Engineer: The target is a terminase small subunit, and the site is a mostly helical surface with a little loop alongside. The binder is a nanobody, numbered sequentially rather than by an antibody scheme.

Target: MKTSEFVSQARDEIYQGWTQDSYRNDQGVCVLGALDRVALHNLHQGPEETVKARAKAQKEIEKMAEELFPDVWNGSIPALNDSSSTTKDDVLNLLDKTTIGLEERGE

Starting binder: QLQLVESGGGLVQAGGSLRLSCTASGSFLAMGWFRQGPGKEREFVAYIVASGGSKYYADSVKGRFTISRDNAKNTLYLQMNSLKSEDTAVYYCAAIEYRNYQMTFVWGKGTRVTVSS

Computed backbone of the complex, before any changes:
């Protein structure tokens, strides 16, 4: 699974439902929860490869978060996700731009 | 680190049944079974996602193997029916735990299943 496909699937999980201050609840998942959900539903295709893609996806999202949210970013996806200034649309845009950057590199 | 203890392997005749067990020492995001036959790569068998209970099976075991969970005992079961010689392998319990913002893949030591013709 390409890293861009992984991030795109995580974006779809967030679109279905997003939450703050919790890994998951009845409203949805946080960003890390979305990455984990994608990984857990793809382990059957290659477990080690899937866990590696999840780790790389997280690193690429962190790079983009520092660029897009310099005033909020403190090195922590949970802190960005849970900030009172962060919206669902901000998270979707973060994942979309991360996906685009990965696709441009063929990753 | 999460600890996994498998049991239930053994020798069985083709067409027979076995049940594997795996007990986890703590919480997990997903747990299941992989196997490695003689001279083969480790392959996916079945697993269950803790949240929501989604189950996944390899095509080679669908309809013959059933994965189930006892939450009170924190134990996973693999019921293996209609066993074939091709099912001969070391069966590894595996789990995914969430620790320090990362998924960690944890393997059990394995239990041997031998299916005789």
């Amino acid at each position: 699974m390409k890293t861009s496909e992984f991030v795109s699937q995580a974006r779809d999980e967030i679109y279905q439902g997003w939450t703050q201050d919790s890994y998951r609840n009845d409203q949805g998942v946080c960003v890390l929860g979305a990455l984990d959900r994608v990984a857990l539903h793809n382990l059957h295709q290659g477990p080690e490869e899937t866990v590696k893609a999840r780790a790389k996806a997280q690193k690429e999202i962190e790079k983009m978060a520092e660029e897009l949210f310099p005033d909020v970013w403190n090195g922590s996806i949970p802190a960005l996700n849970d900030s009172s200034s962060t919206t669902k649309d901000d998270v979707l845009n973060l994942l979309d731009k991360t996906t685009i950057g990965l696709e441009e590199r063929g990753e | 680190q999460l600890q996994l203890v498998e049991s239930g392997g053994g020798l069985v005749q083709a067409g027979g049944s076995l049940r594997l067990s795996c007990t986890a020492s703590g919480s997990f995001l997903a747990m299941g079974w992989f196997r490695q036959g003689p001279g083969k790569e480790r392959e996916f068998v079945a697993y269950i996602v803790a949240s929501g209970g989604s189950k996944y099976y390899a095509d080679s075991v669908k309809g013959r193997f059933t994965i189930s969970r006892d939450n009170a005992k924190n134990t996973l079961y693999l019921q293996m029916n209609s066993l074939k010689s091709e099912d001969t392998a070391v069966y590894y319990c595996a789990a995914i735990e969430y620790r320090n913002y990362q998924m960690t893949f944890v393997w059990g030591k394995g239990t041997r299943v031998t299916v005789s013709s």

Analyst: All structures and outcomes here are computed, with no experiments behind them. Initially, binder L29, V49, I96 and M103 gather around target L40, while binder Y47 hydrogen-bonds to the target backbone at L40 and L43.

Engineer: Would ordering L29Y with F105W give me a better binder?

Analyst: No, a worse one is predicted. Binder L29 touched target L40, and F105 lay against target P47 and V51. Neither larger replacement can be placed with confidence, so the contacts cannot explain the loss.

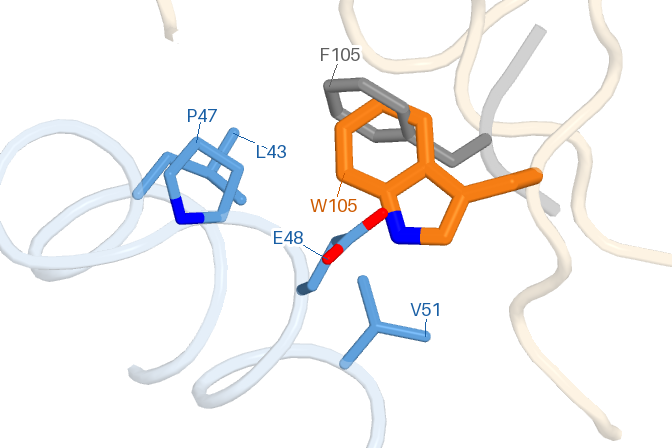
F105W near target L43, P47, E48 and V51, with the old side chain gray, the new one orange and target residues blue. Each close-up shows one of several predicted models, with close polar atoms joined by dashes; some don't hold up in repeat predictions, and the text doesn't count them.

Engineer: Does the I96V candidate gain or lose affinity?

Analyst: Neither; predicted affinity is about the same. The shorter valine keeps target L40 but lets go of L43, suggesting that contact is dispensable here. The start remains the running best.

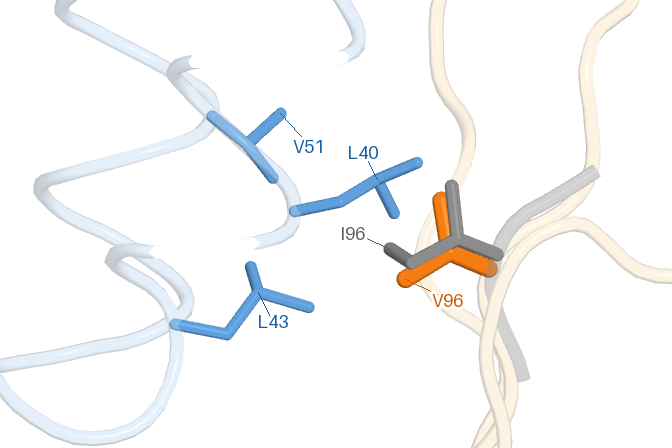
I96V beside target L40, L43 and V51.

Engineer: Would binding be better or worse after F105M?

Analyst: Better, as modelled, making this the running best. Methionine keeps target P47 and gives up V51. Losing a contact hardly explains a gain, though this spot may prefer something less bulky than a ring.

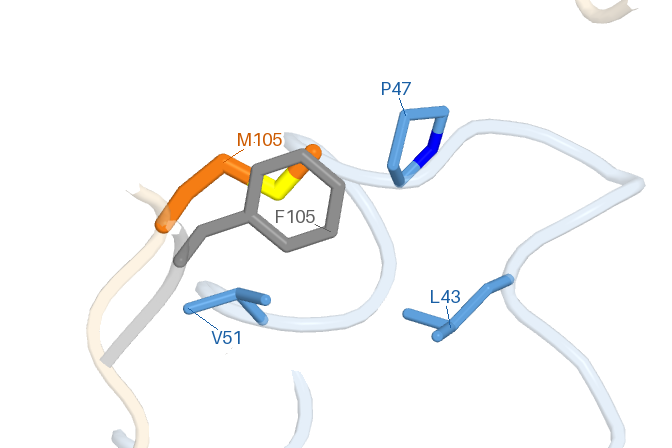
F105M beside target L43, P47 and V51.

Engineer: Would adding L29Y alone improve on what I have now?

Analyst: No, predicted binding is worse, so L29 stays. Tyrosine reaches target D36 as well as L40, but hydrogen bonds disappear from binder Y47 to the target L40 backbone and from binder S51 to target R24. Accommodating the ring may disturb its neighbours.

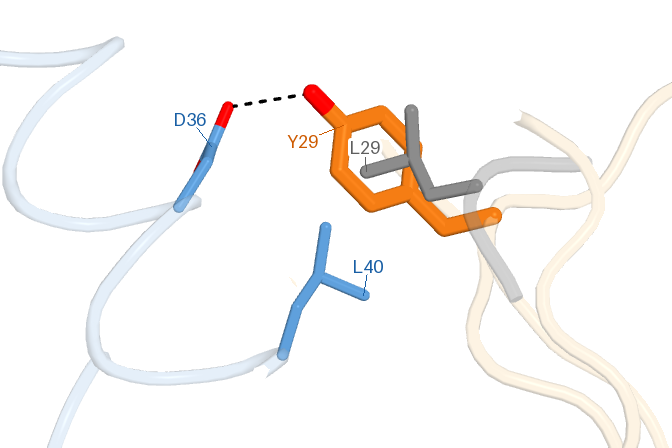
L29Y with target D36 and L40.

Engineer: Tell me whether Y98N gains or loses affinity.

Analyst: It gains predicted affinity and is carried forward. Tyrosine merely rested against target D36, whereas asparagine hydrogen-bonds to it, probably a better match for an acidic group. Binder Y47 also picks up a hydrogen bond to target H44.

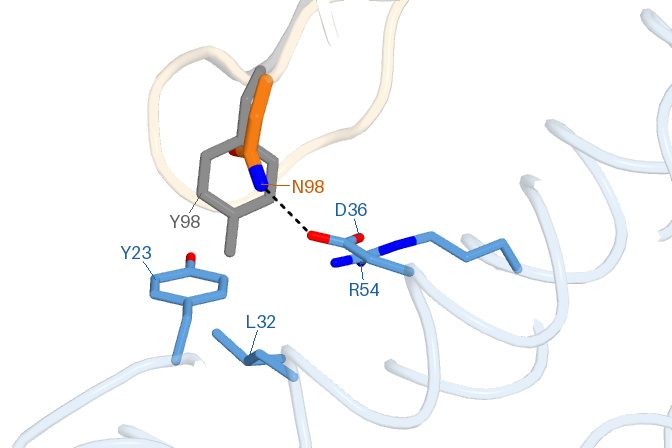
Y98N among target Y23, L32, D36 and R54.

Engineer: Is binding better or worse with L29R and A30L?

Analyst: Far worse in the prediction, so both are dropped. Arginine trades target L40 for a salt bridge with D36, and L30 meets target L40, which alanine only grazed. Meanwhile, binder M103 loses target L40, and binder Y47 its bond to the target L43 backbone. The pair may crowd this hydrophobic patch.

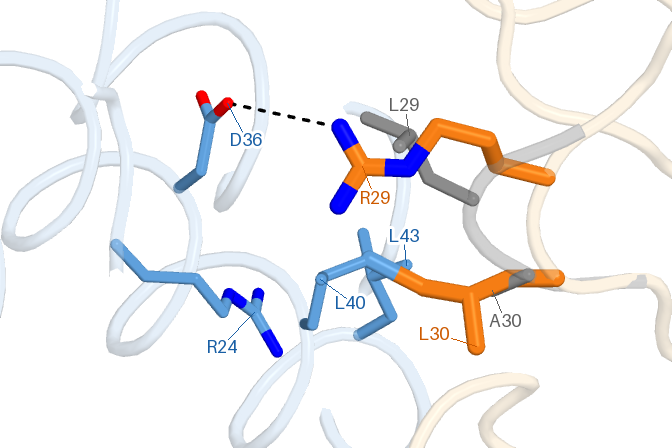
L29R and A30L with target R24, D36, L40 and L43.

Engineer: Would V49I with M105V give me a better binder?

Analyst: Yes, by prediction, and both join the running best. Isoleucine keeps target L40 and adds H41, while valine extends from target P47 to E48 and V51. Binder W107 gains a hydrogen bond to target E48, although binder Y47 and Y56 lose some contact with the target histidines. The branched side chains may fit more snugly.

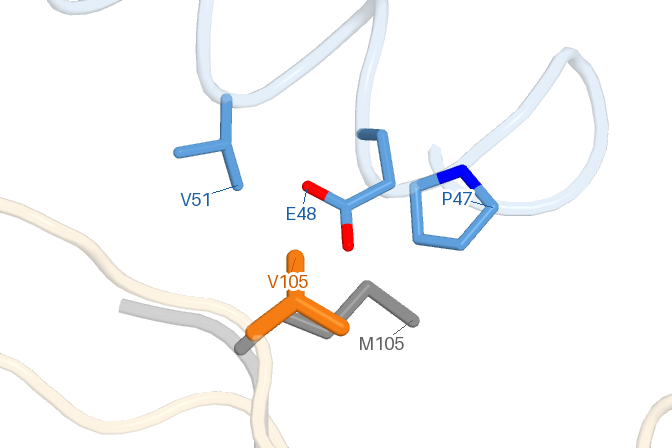
M105V against target P47, E48 and V51.

Engineer: Does the reversal I49V gain or lose affinity?

Analyst: Neither; computed affinity is similar, and I49 stays. Valine holds target L40 but loses H41, apparently at little cost. That points to M105V as the main source of the preceding gain.

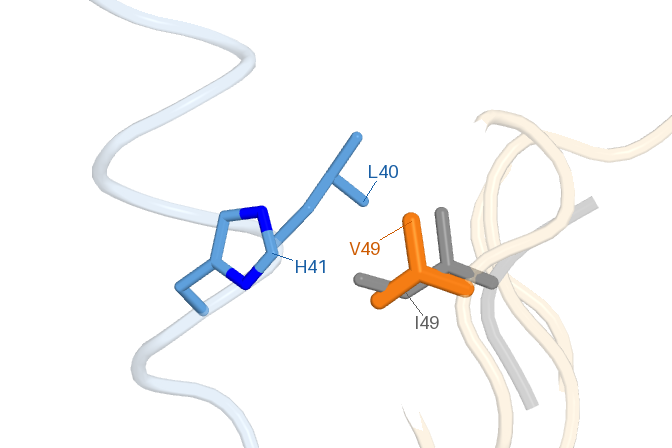
I49V beside target L40 and H41.

Engineer: Would binding be better or worse after Y101I and M103Y?

Analyst: Far worse, as modelled, so neither is kept. Binder Y101 touched target Y23, L32 and P78, while isoleucine finds no stable partner. Y103 hydrogen-bonds to target D36 but loses methionine's contacts with A39 and L40, and binder N98 loses its own bond to that aspartate. Either edit could be responsible.

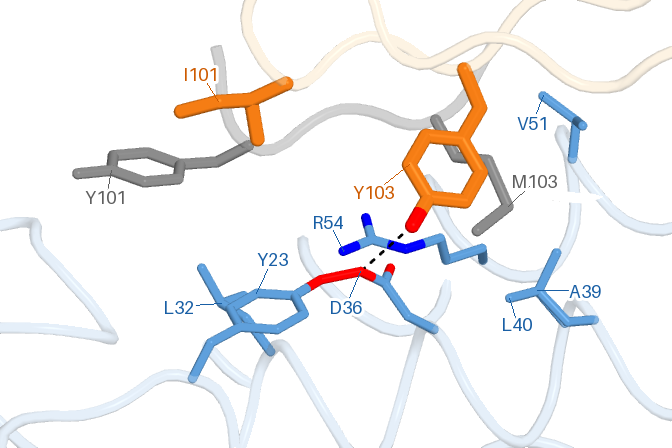
M103Y and Y101I with target Y23, L32, D36, A39, L40, V51 and R54.

Engineer: Would ordering L29H with Y47G get me a better binder?

Analyst: No, a far worse one is expected, and the running best stands. Histidine only brushes target L40, which leucine sat against. Glycine removes the tyrosine's hydrogen bonds to the target backbone and its contacts with target L43 and H44. Both losses plausibly matter.

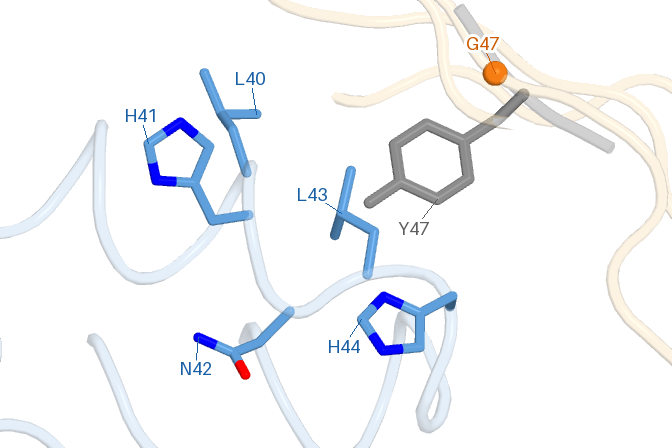
Y47G beside target L40, H41, N42, L43 and H44.

Engineer: Tell me whether N98R gains or loses affinity.

Analyst: It gains in the prediction and becomes the running best. The hydrogen bond to target D36 gives way to a salt bridge, and the longer side chain also lies against target Y23. Positive charge with that reach seems to suit the aspartate.

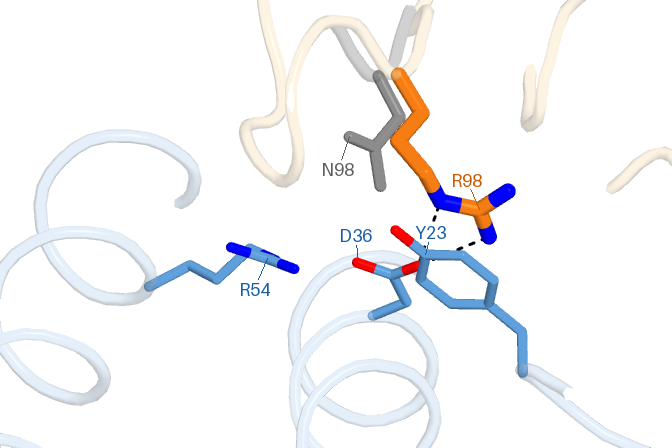
N98R with target Y23, D36 and R54.

Engineer: Would the binder do better or worse after Y101Q?

Analyst: Neither; expected binding is similar, so Y101 stays. Glutamine preserves the contacts with target L32 and P78, and the binder backbone still hydrogen-bonds to target R54. An aromatic ring appears unnecessary here.

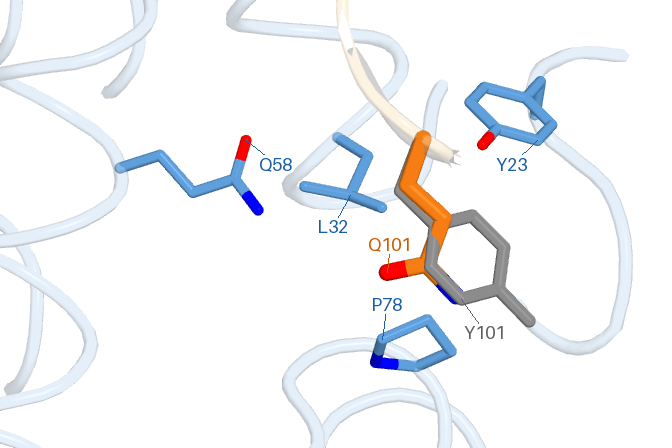
Y101Q among target Y23, L32, Q58 and P78.

Engineer: Would a candidate with Y47E and S51P be an improvement?

Analyst: No, it is predicted to bind worse and is set aside. Glutamate still touches target L43 but loses H44 and the tyrosine's bonds to the target backbone, probably because a carboxylate cannot donate hydrogen bonds. Proline also gives up serine's bond to target R24, so the blame cannot be divided.

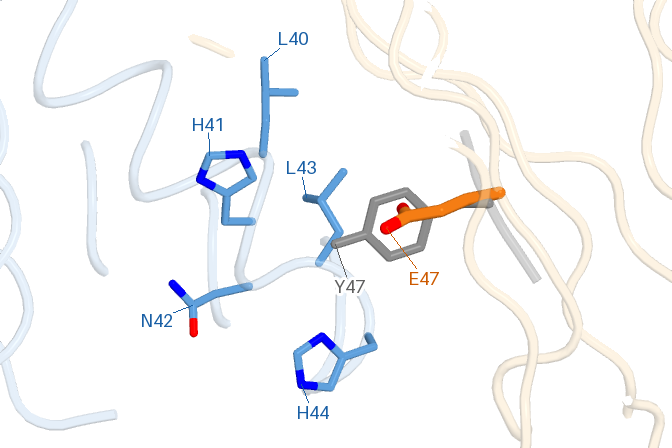
Y47E beside target L40, H41, N42, L43 and H44.

Engineer: Does I96V with M103Y gain or lose affinity?

Analyst: It loses a great deal of predicted affinity, and neither edit stays. Valine loses target L40. Tyrosine retains methionine's partners and hydrogen-bonds to target D36, but binder Q102 loses its bond to target Q58. Since I96V alone was tolerated in the starting design, the bulky tyrosine is the likelier cause.

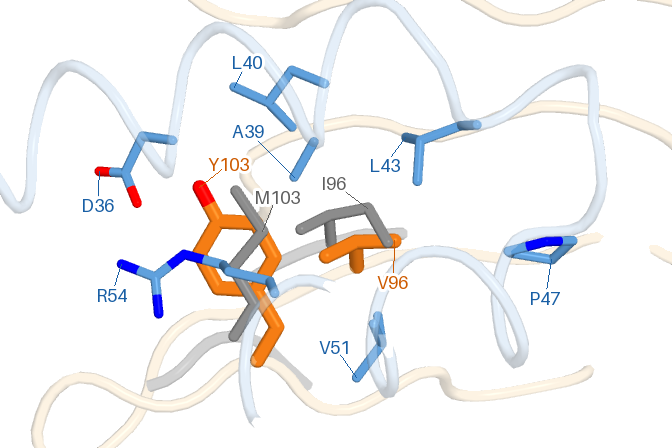
M103Y and I96V with target D36, A39, L40, L43, P47, V51 and R54.

Engineer: Is binding better or worse after Y56L?

Analyst: Neither; it is modelled as similar, and Y56 remains. Leucine exchanges a hydrogen bond to target H41 for contact with H44, while binder Y47 loses its bond to the target L43 backbone. The changes may roughly cancel.

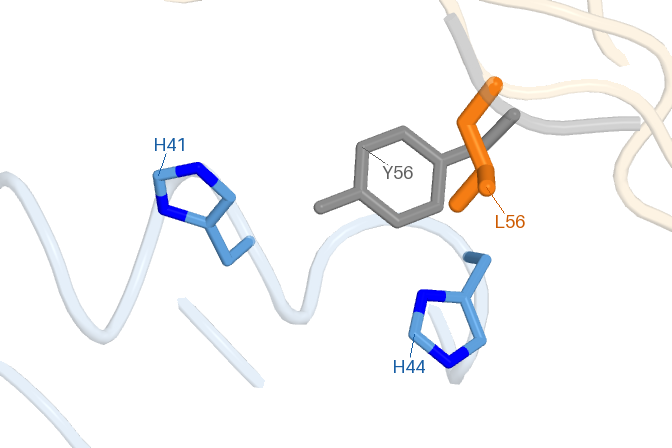
Y56L near target H41 and H44.

Engineer: Would ordering S51A with M103L give me a better binder?

Analyst: Yes, a better one is predicted, and both edits are kept. Alanine loses the hydrogen bond to target R24. Leucine keeps target D36, V51 and R54 but leaves A39 and L40. These contacts do not explain the gain, and neither edit can be credited alone.

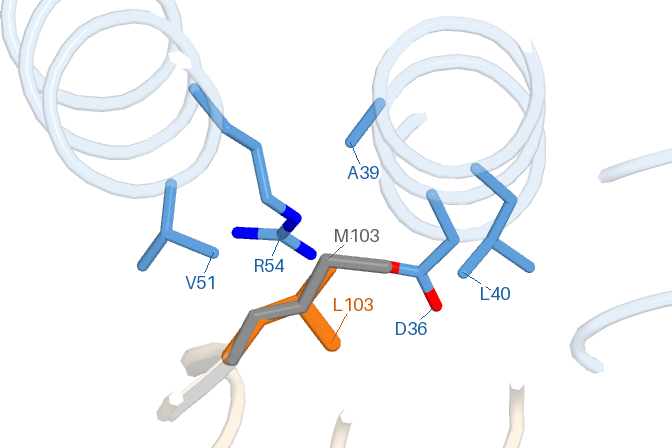
M103L among target D36, A39, L40, V51 and R54.

Engineer: Which design is best overall?

Analyst: That candidate, carrying V49I, S51A, Y98R, M103L and F105V relative to the start. It is predicted to bind far better than the starting design, with a confidently modelled interface.

Final binder: QLQLVESGGGLVQAGGSLRLSCTASGSFLAMGWFRQGPGKEREFVAYIIAAGGSKYYADSVKGRFTISRDNAKNTLYLQMNSLKSEDTAVYYCAAIERRNYQLTVVWGKGTRVTVSS

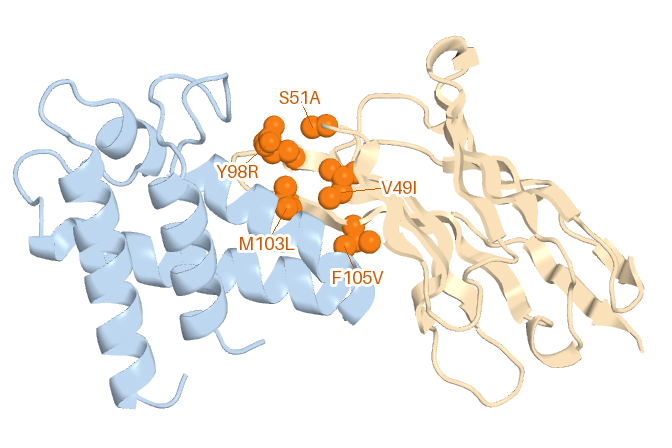
The whole final complex, with the target pale blue, the binder pale orange and side chains that differ from the start as orange spheres.

Engineer: What does this target want from a binder?

Analyst: The predictions favor aliphatic side chains at binder positions 29, 49 and 96 around target L40, with binder Y47 hydrogen-bonding to the nearby target backbone. At binder 98 they favor a partner for target D36, with arginine ahead of asparagine and asparagine ahead of tyrosine. Compact valine suits binder 105, against target P47, E48 and V51. Binder 103 does well with methionine or, alongside A51, leucine, while binder 101 accepts tyrosine or glutamine and 56 tyrosine or leucine.

They disfavor candidates that put rings or charge at binder 29, replace Y47 or place tyrosine at 103, although most of that evidence comes from paired edits. A new bond to target D36 is not enough by itself: it accompanies predicted gains from binder position 98, but not from 29 or 103, where contacts elsewhere are lost.